Substitutions in an antibody Fv against 50S ribosomal protein L7

The target is 50S ribosomal protein L7 from Alicyclobacillaceae: MSEQKIANLLGLAKRAGGLITGNDACMQAIRSGSGKALLAIVAQDTGDNAMKKYHDKCNSFGVPLIKLFDKERLGRAVGKEHGAIVVITDKGFANRILQLSNEVDGSEAD

The starting Fv, numbered sequentially along each chain: VH: EVQLQQFGAELVKPGASVKISCKASGYFSIYADMDWVKQSHGKSLEWIGDIYAKPGITVYNQKFKGKATLTVDKSSSTAYMELRSLTSEDTAIYYCARRRLLLKRHWGQGTSVTVSS VL: DIVMTQSPSSLSVSAGEKVTMSCKSSQSSLEQNELLNLLAWYQQKPGQPPKLLISGTSTRASGVPDRFTGSGSGTDFTLTISSVQAEDLAVYYCQNLWWSHPTFGAGTKLELK

Here is the predicted structure of the unmutated complex.
Amino acid sequence: MSEQKIANLLGLAKRAGGLITGNDACMQAIRSGSGKALLAIVAQDTGDNAMKKYHDKCNSFGVPLIKLFDKERLGRAVGKEHGAIVVITDKGFANRILQLSNEVDGSEAD
Amino acid sequence: EVQLQQFGAELVKPGASVKISCKASGYFSIYADMDWVKQSHGKSLEWIGDIYAKPGITVYNQKFKGKATLTVDKSSSTAYMELRSLTSEDTAIYYCARRRLLLKRHWGQGTSVTVSS
Amino acid sequence: DIVMTQSPSSLSVSAGEKVTMSCKSSQSSLEQNELLNLLAWYQQKPGQPPKLLISGTSTRASGVPDRFTGSGSGTDFTLTISSVQAEDLAVYYCQNLWWSHPTFGAGTKLELK
Repeated sequence: MSEQKIANLLGLAKRAGGLITGNDACMQAIRSGSGKALLAIVAQDTGDNAMKKYHDKCNSFGVPLIKLFDKERLGRAVGKEHGAIVVITDKGFANRILQLSNEVDGSEAD
Repeated sequence: EVQLQQFGAELVKPGASVKISCKASGYFSIYADMDWVKQSHGKSLEWIGDIYAKPGITVYNQKFKGKATLTVDKSSSTAYMELRSLTSEDTAIYYCARRRLLLKRHWGQGTSVTVSS
Repeated sequence: DIVMTQSPSSLSVSAGEKVTMSCKSSQSSLEQNELLNLLAWYQQKPGQPPKLLISGTSTRASGVPDRFTGSGSGTDFTLTISSVQAEDLAVYYCQNLWWSHPTFGAGTKLELK
């Protein structure tokens, strides 16, 4: 339930201009150190090399990272066939997503 | 539900290594992180590191780099932590904890490691 | 690293009393103010692993009694037990979830008189 709410919120964030999609754009936002990259969401079935890259860069640049959805579901949430990573740049949306993530973590659902 | 099984005690000599297991029963998601936490007797909890099973990505607390090595055997749903070059400072209870997103919701019962000459 | 400072280190109270314990983070309030507080409280009874009590500063985990209340903002956080019961004897730890390197406070030990 909370996962579907997170997916819906990603769609709204995309429409509002508070979300970056695409590998190169997301990586640039993370590396910039400008503070624009507030939260990264990486698809759970991302290829091994890409997953290591996202983990390393988020850790190096202090960007919180959560792993959620598969590439198909993450892509659909933001109007694409698939997507490996999105970056939230709006703190209102980032805060709401993190709040819903606490509900997912606090539930018995896997 | 997920249950994490750890075995209760290891008595080891200084300079040796020990490998601690943490077996998940029920559904084990390859998309969940496994955290390892140290607790010395009467002291606080220290995060050692975590491992994300696909593709075996590890992140370590700098204090434990070179001391701890985290691995996962996906076929047996078992996470491992190896501690090397043991000293009396390594005497502690070591917990595994499953983290889906941010929170350590499921904890093993802990493995007590005692380093004694 | 973020340092989590808990106070007091121990409390000795009678059953039925209200207790309050504090957790302060060392990071700037700017980071706390920009994102939802990523603070958790754990309860650890003797001989047991830690148990998640409070997430997101104030959200009780499933099965946690109403007498447990978390609050706070910025760098200052509080756990309150409105009427202490014998089963509440434990050490309480706060944990930050900021960055990739979570840290725990040193704990507050709750004892009955």

All structures and outcomes described here are computed predictions, and none comes from an experiment.

1. Heavy-chain p.Arg105Tyr + light-chain p.Leu35Gln leaves predicted binding about the same, so the starting Fv remains the working design. Heavy-chain Arg105 lies against target Asp105 and Gly106, whereas tyrosine finds no lasting partner. The glutamine keeps leucine's contact with target Leu38, adds Lys91 and forms a backbone hydrogen bond to Asn95. The pose shifts, and gains on one chain may offset losses on the other.

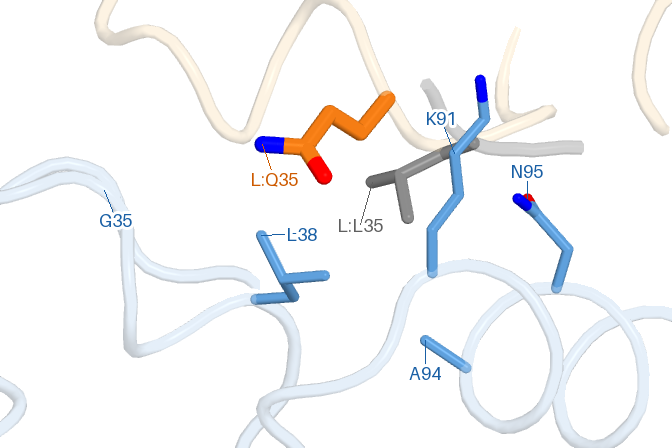
Light-chain p.Leu35Gln, with the old side chain gray, the new one orange, and target residues including Leu38, Lys91 and Asn95 blue. Dashes in these pictures mark polar contacts in a single prediction; a bond that most other predictions lack is treated as absent in the text.

2. With heavy-chain p.Arg105Phe + light-chain p.Leu35Tyr, predicted affinity is lower, and the pair is dropped. Phenylalanine also loses the arginine's contacts, while tyrosine reaches the same target residues as glutamine. In this shifted pose, heavy-chain Lys54 loses its salt bridge to target Asp48, and heavy-chain Leu101 its packing against target Val104 and Asp105. These losses may outweigh the new contacts.

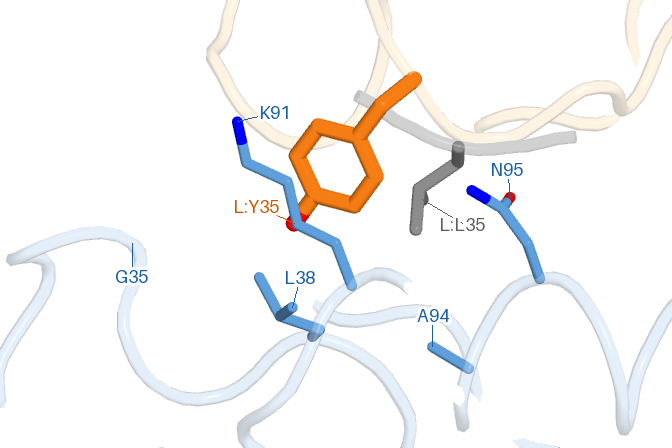
Light-chain p.Leu35Tyr beside target Leu38, Lys91 and Asn95.

3. Heavy-chain p.Asp33Pro + p.Leu101Phe makes predicted binding far weaker and is discarded. In the working design, heavy-chain Asp33 pairs with target Lys67, and heavy-chain Leu101 nestles among target Leu68, Ser101, Val104 and Asp105. The variant cannot be placed reliably on the target, so its contacts are unknown. Proline removes a charge and constrains the backbone, phenylalanine adds bulk, and either could be responsible.

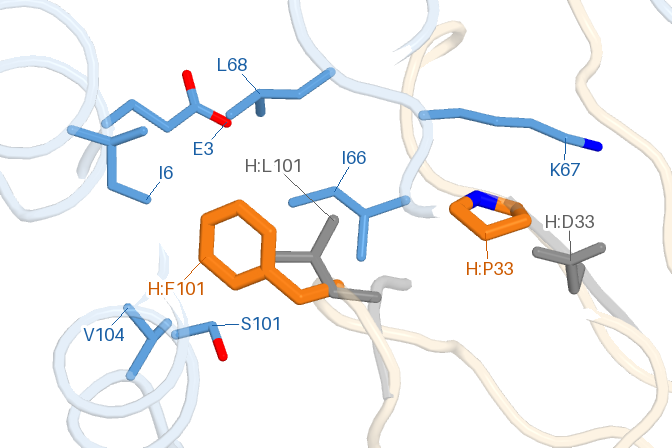
Heavy-chain p.Asp33Pro + p.Leu101Phe with target Lys67, Leu68, Ser101 and Val104.

4. Light-chain p.Glu34Arg + p.Gly56Met sends computed binding up, and this variant becomes the working design. Glycine only grazes target Asn102, but methionine extends a flexible, nonpolar side chain from CDR-L2 onto Leu98 of the same target helix. Arginine gives up the glutamate's backbone hydrogen bond to target Asn95 and makes no stable contact. The added hydrophobic packing is a plausible cause, although neither substitution is tested alone.

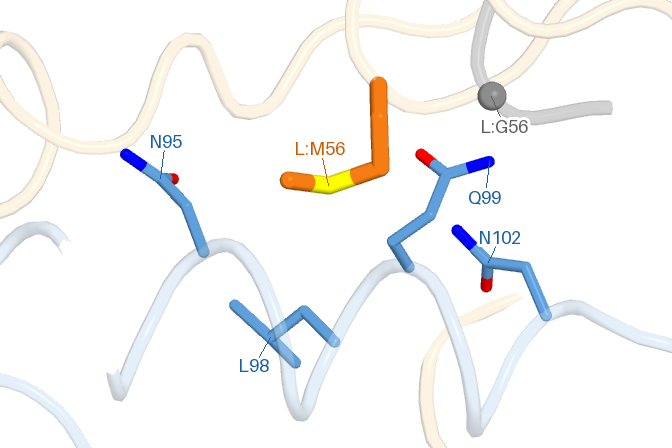
Light-chain p.Gly56Met with target Asn95, Leu98, Gln99 and Asn102.

5. For heavy-chain p.Tyr31Val + p.Asp33Phe + light-chain p.Leu36Tyr, predicted binding is weaker, and none is kept. Valine preserves the contact with target Gln44. Phenylalanine rests against target His55 and Lys67 but cannot replace the aspartate's salt bridge to that lysine. The light-chain tyrosine loses leucine's contact with target Leu38 and only brushes Asn95. Either loss could contribute.

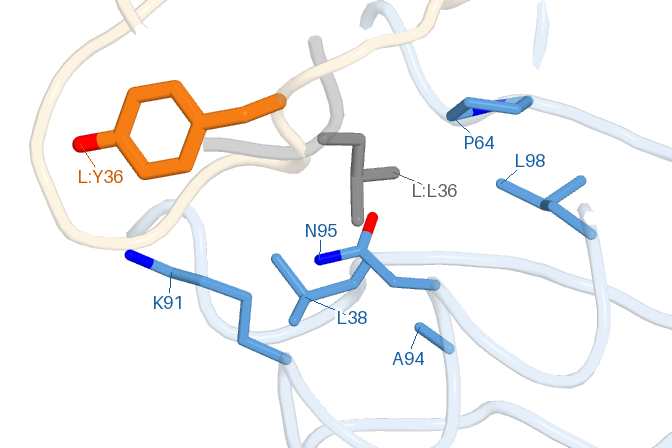
Light-chain p.Leu36Tyr near target Leu38, Pro64 and Asn95.

6. Heavy-chain p.Asp33Thr + p.Arg100Asn lowers predicted affinity, so the working design stands. Threonine does not engage target Lys67. Asparagine trades the arginine's salt bridges with target Glu3 and Glu108 for a hydrogen bond to the backbone of target Asp105. Both substitutions remove a charge that complements the target, which probably accounts for the decline.

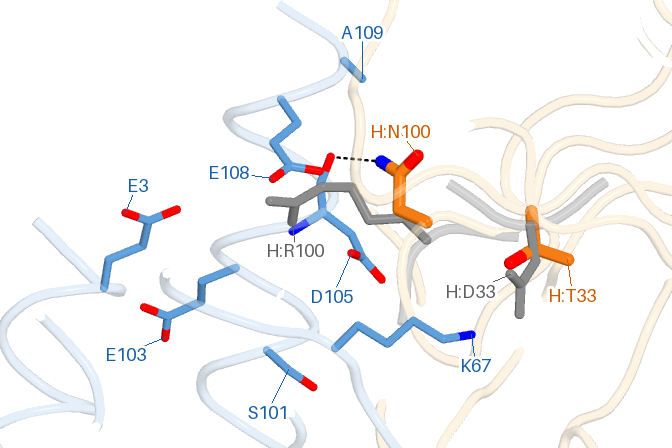
Heavy-chain p.Asp33Thr + p.Arg100Asn with target Glu3, Lys67, Asp105 and Glu108.

7. With heavy-chain p.Asp33Tyr + p.Ile57Leu, predicted binding is stronger, and both are carried forward. Tyrosine replaces the salt bridge to target Lys67 with a hydrogen bond, while leucine covers target Met51, Lys52 and His55 just as isoleucine does. Elsewhere, heavy-chain Leu101 regains contact with target Val104 and Asp105. Position 33 may need a polar group that reaches the lysine more than it needs a charge: phenylalanine lacks the hydroxyl, and threonine is short. The leucine may share the credit.

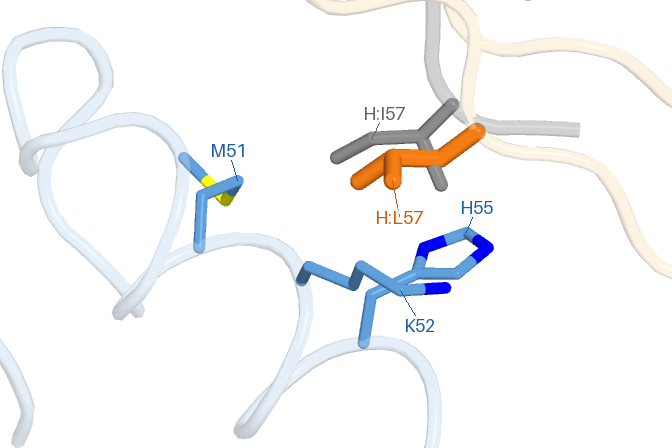
Heavy-chain p.Ile57Leu against target Met51, Lys52 and His55.

8. Under heavy-chain p.Tyr52Ile + p.Leu57Ile + p.Leu102Asn, computed binding goes down sharply, and the variant is rejected. Position 52 still touches target Lys67, but position 57 loses target Met51. Asparagine gives up the leucine's packing against target Ile66 and Leu98 and its backbone hydrogen bond to Asp105. A polar amide probably suits that hydrophobic patch poorly, though heavy-chain Tyr33 also loses its bond to target Lys67.

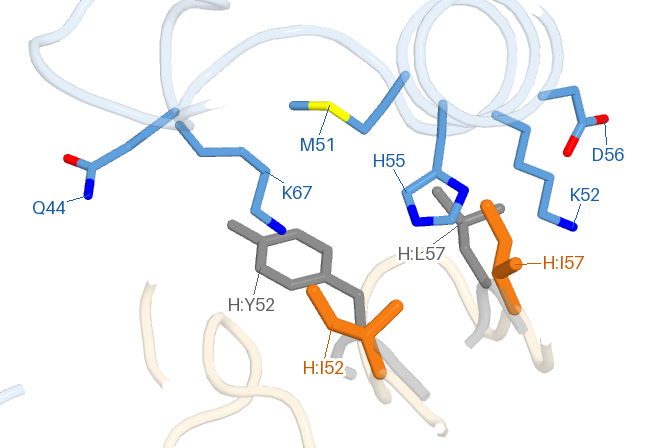
Heavy-chain p.Tyr52Ile + p.Leu57Ile with target Met51, Lys52, His55 and Lys67.

9. Heavy-chain p.Leu102Glu + p.Leu103Lys + light-chain p.Ser100Ala gives lower predicted affinity and is set aside. Lysine retains the contact with target Asn102, and alanine, like serine, only skims target Asn59 and Gly62. Glutamate, however, loses the leucine's hold on target Ile66, Leu98 and Asp105. This again suggests that heavy-chain position 102 prefers a nonpolar side chain.

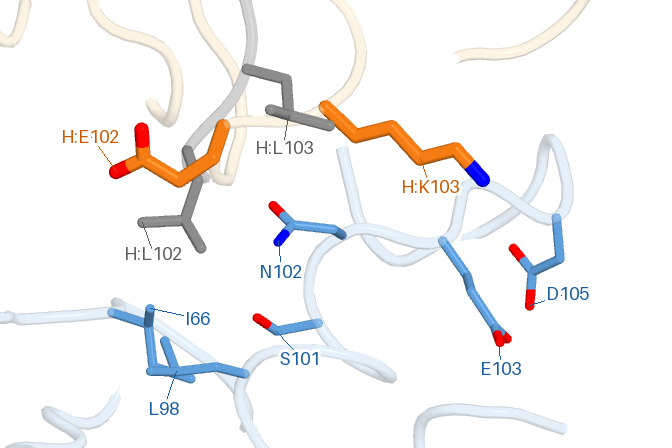
Heavy-chain p.Leu102Glu + p.Leu103Lys with target Ile66, Leu98, Asn102 and Asp105.

10. After heavy-chain p.Lys54Arg + p.Arg105Asp, predicted binding is weaker, and neither is retained. The new arginine keeps the salt bridge to target Asp48 and adds hydrogen bonds to the target backbone at Gln44 and Thr46. Aspartate loses the old arginine's contacts with target Asn102, Asp105 and Gly106. That loss, with a negative charge now near an acidic stretch of the target, seems the likelier cause.

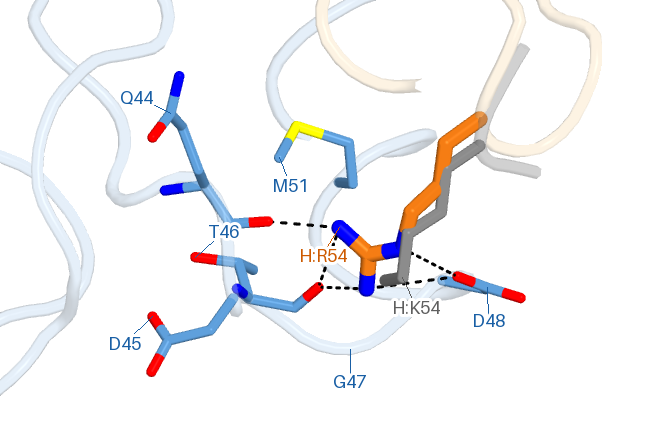
Heavy-chain p.Lys54Arg beside target Gln44, Thr46 and Asp48.

11. Heavy-chain p.Tyr31Arg + p.Leu101His leaves predicted affinity essentially unchanged and is not adopted. Arginine meets target Gln44 as tyrosine does. Histidine keeps the leucine's contacts with target Ile66 and Ser101 but loses Val104 and Asp105, and neighboring heavy-chain Leu102 also loosens its grip. The contacts do not explain why these losses cost so little.

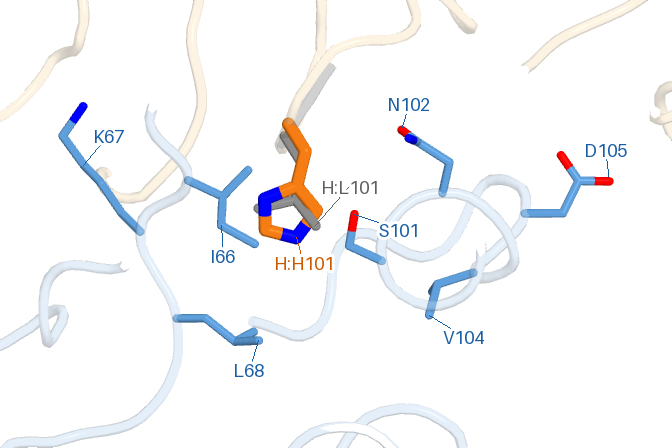
Heavy-chain p.Leu101His among target Ile66, Ser101, Val104 and Asp105.

12. With heavy-chain p.Pro55Leu + light-chain p.Asn33Gln + p.Trp98Phe, predicted affinity is higher, making this the working design. Leucine keeps proline's contact with target Asp48 and also reaches Met51. Next to it, heavy-chain Lys54 exchanges its salt bridge for a hydrogen bond to the backbone of target Gln44. On the light chain, glutamine only grazes target Leu38 and Lys91, and phenylalanine loses tryptophan's contact with target Pro64. Better nonpolar coverage of the target methionine may drive the gain, but the effects cannot be separated.

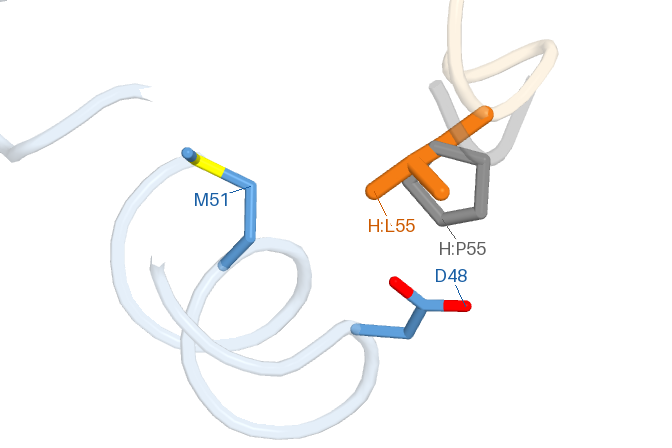
Heavy-chain p.Pro55Leu with target Asp48 and Met51.

13. Heavy-chain p.Phe28Thr + p.Tyr31Arg holds computed binding about level, and the working design stays. Neither phenylalanine nor threonine engages the target from position 28. Arginine again takes over tyrosine's contact with target Gln44, which suggests that this contact does not require an aromatic ring.

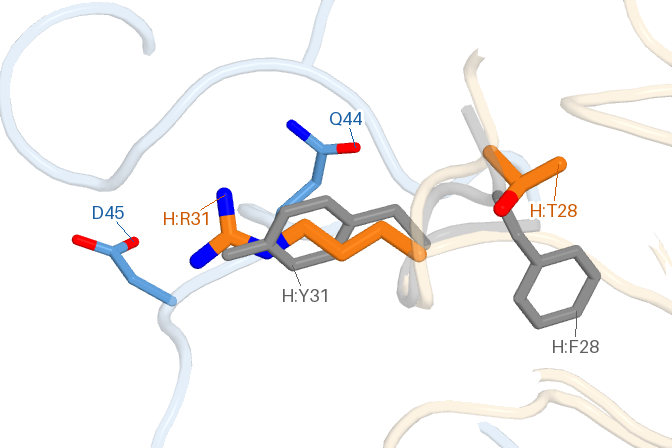
Heavy-chain p.Phe28Thr + p.Tyr31Arg with target Gln44 and Asp45.

14. For heavy-chain p.Phe28Thr + p.Met34Ile, predicted binding is much the same, and the pair is left out. Neither CDR-H1 position has a lasting target contact before or after substitution, which fits the neutral result. A residue can belong to a CDR without being part of the interface.

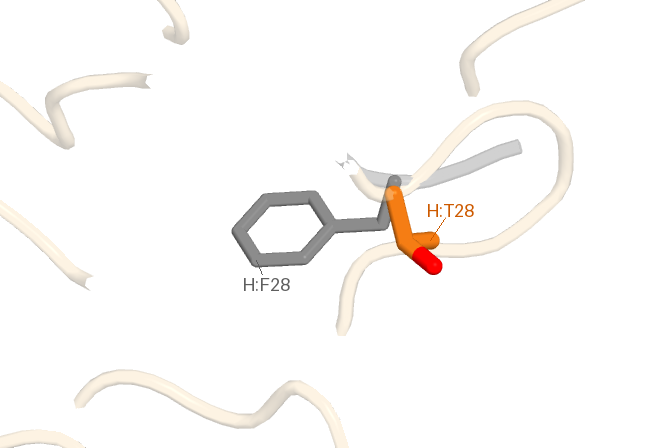
Heavy-chain p.Phe28Thr, with no target residue near enough to draw.

15. Heavy-chain p.Phe28Thr + p.Lys54Arg makes no clear difference to predicted affinity and is not kept. Threonine stays off the target. Arginine retains lysine's hydrogen bond to the backbone of target Gln44, adds another at Thr46 and forms a salt bridge with Asp48. Extra polar contacts may bring little because they replace interactions with water. The result also points toward heavy-chain p.Arg105Asp as the liability in variant 10.

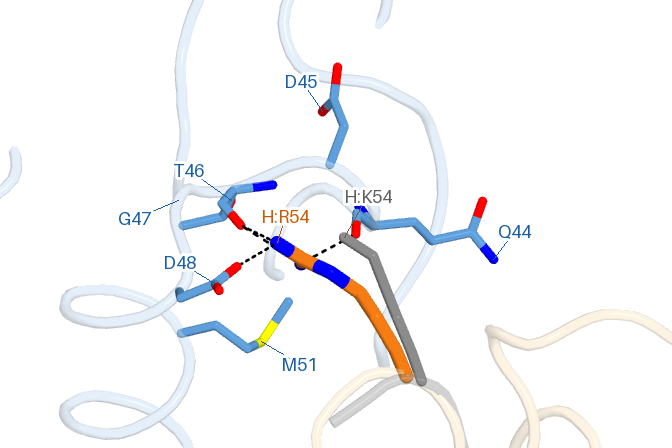
Heavy-chain p.Lys54Arg along target Gln44 to Asp48, with Met51.

16. With heavy-chain p.Ser29Gly + p.Tyr33Trp + p.His106Trp, predicted binding is much weaker, and the variant is discarded. Position 29 still only skims target Asp110, and position 106 swaps a faint contact with target Glu108 for faint ones with Asp105 and Ser107. Tryptophan at position 33 leans on target His55 and loses the hydrogen bond to Lys67. That loss fits the earlier pattern, although a more flexible loop from the glycine or added bulk at position 106 could contribute.

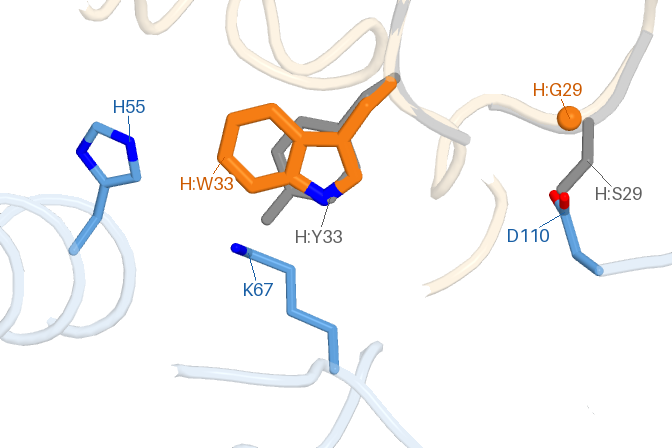
Heavy-chain p.Ser29Gly + p.Tyr33Trp with target His55, Lys67 and Asp110.

17. Heavy-chain p.Leu103Val + light-chain p.Trp99Tyr leaves computed binding roughly where it is, so neither is adopted. Valine loses the leucine's backbone hydrogen bond to target Asp105. Tyrosine keeps tryptophan's contact with target Gly62 and extends along Val63 and Pro64. The loss and the gain may cancel.

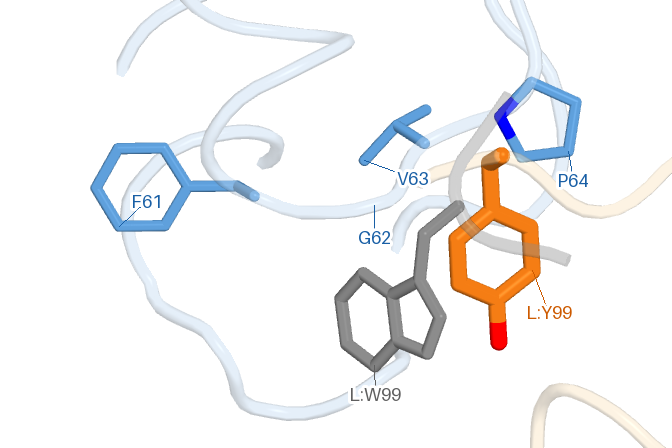
Light-chain p.Trp99Tyr with target Phe61, Gly62, Val63 and Pro64.

The best design overall is variant 12, with a confidently modelled interface and far stronger predicted binding than the starting Fv. It carries heavy-chain p.Asp33Tyr + p.Pro55Leu + p.Ile57Leu and light-chain p.Asn33Gln + p.Glu34Arg + p.Gly56Met + p.Trp98Phe.

Its sequence: VH: EVQLQQFGAELVKPGASVKISCKASGYFSIYAYMDWVKQSHGKSLEWIGDIYAKLGLTVYNQKFKGKATLTVDKSSSTAYMELRSLTSEDTAIYYCARRRLLLKRHWGQGTSVTVSS VL: DIVMTQSPSSLSVSAGEKVTMSCKSSQSSLEQQRLLNLLAWYQQKPGQPPKLLISMTSTRASGVPDRFTGSGSGTDFTLTISSVQAEDLAVYYCQNLFWSHPTFGAGTKLELK

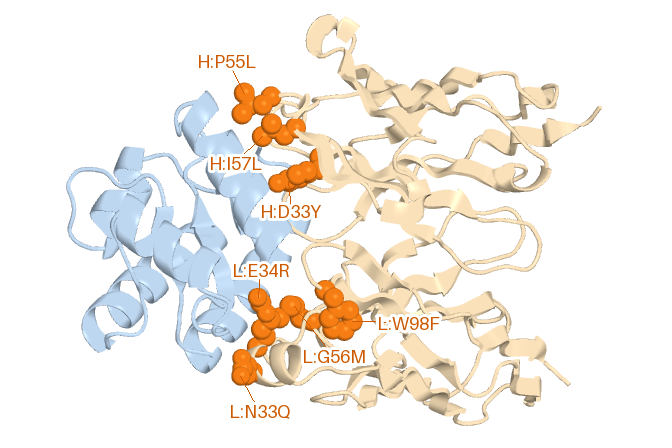
The final complex, with the target pale blue, the binder pale orange and side chains that differ from the start as orange spheres.

Since every variant combines substitutions, the preferences of single positions are inferred. The predictions favor nonpolar side chains over the target's hydrophobic patches. Leucines at heavy-chain 55 and 57 cover the helix around target Met51, and methionine at light-chain 56 covers target Leu98. Leucines at heavy-chain 101 and 102 meet target Ile66 while making backbone hydrogen bonds to target Asp105.

Among polar contacts, the predictions favor a side chain at heavy-chain 33 that can bond to target Lys67, with tyrosine in the best design. They also favor arginine at heavy-chain 100, facing target Glu3, and at heavy-chain 105, facing target Asn102 and Asp105, although one variant loses the latter arginine at no net cost. Heavy-chain 28 and 34 tolerate the substitutions tried, and arginine at heavy-chain 31 or 54 offers no evident benefit.

The predictions disfavor proline, threonine, phenylalanine or tryptophan at heavy-chain 33, a polar or charged residue at heavy-chain 102, loss of the positive charge at heavy-chain 100, and an acidic residue at heavy-chain 105.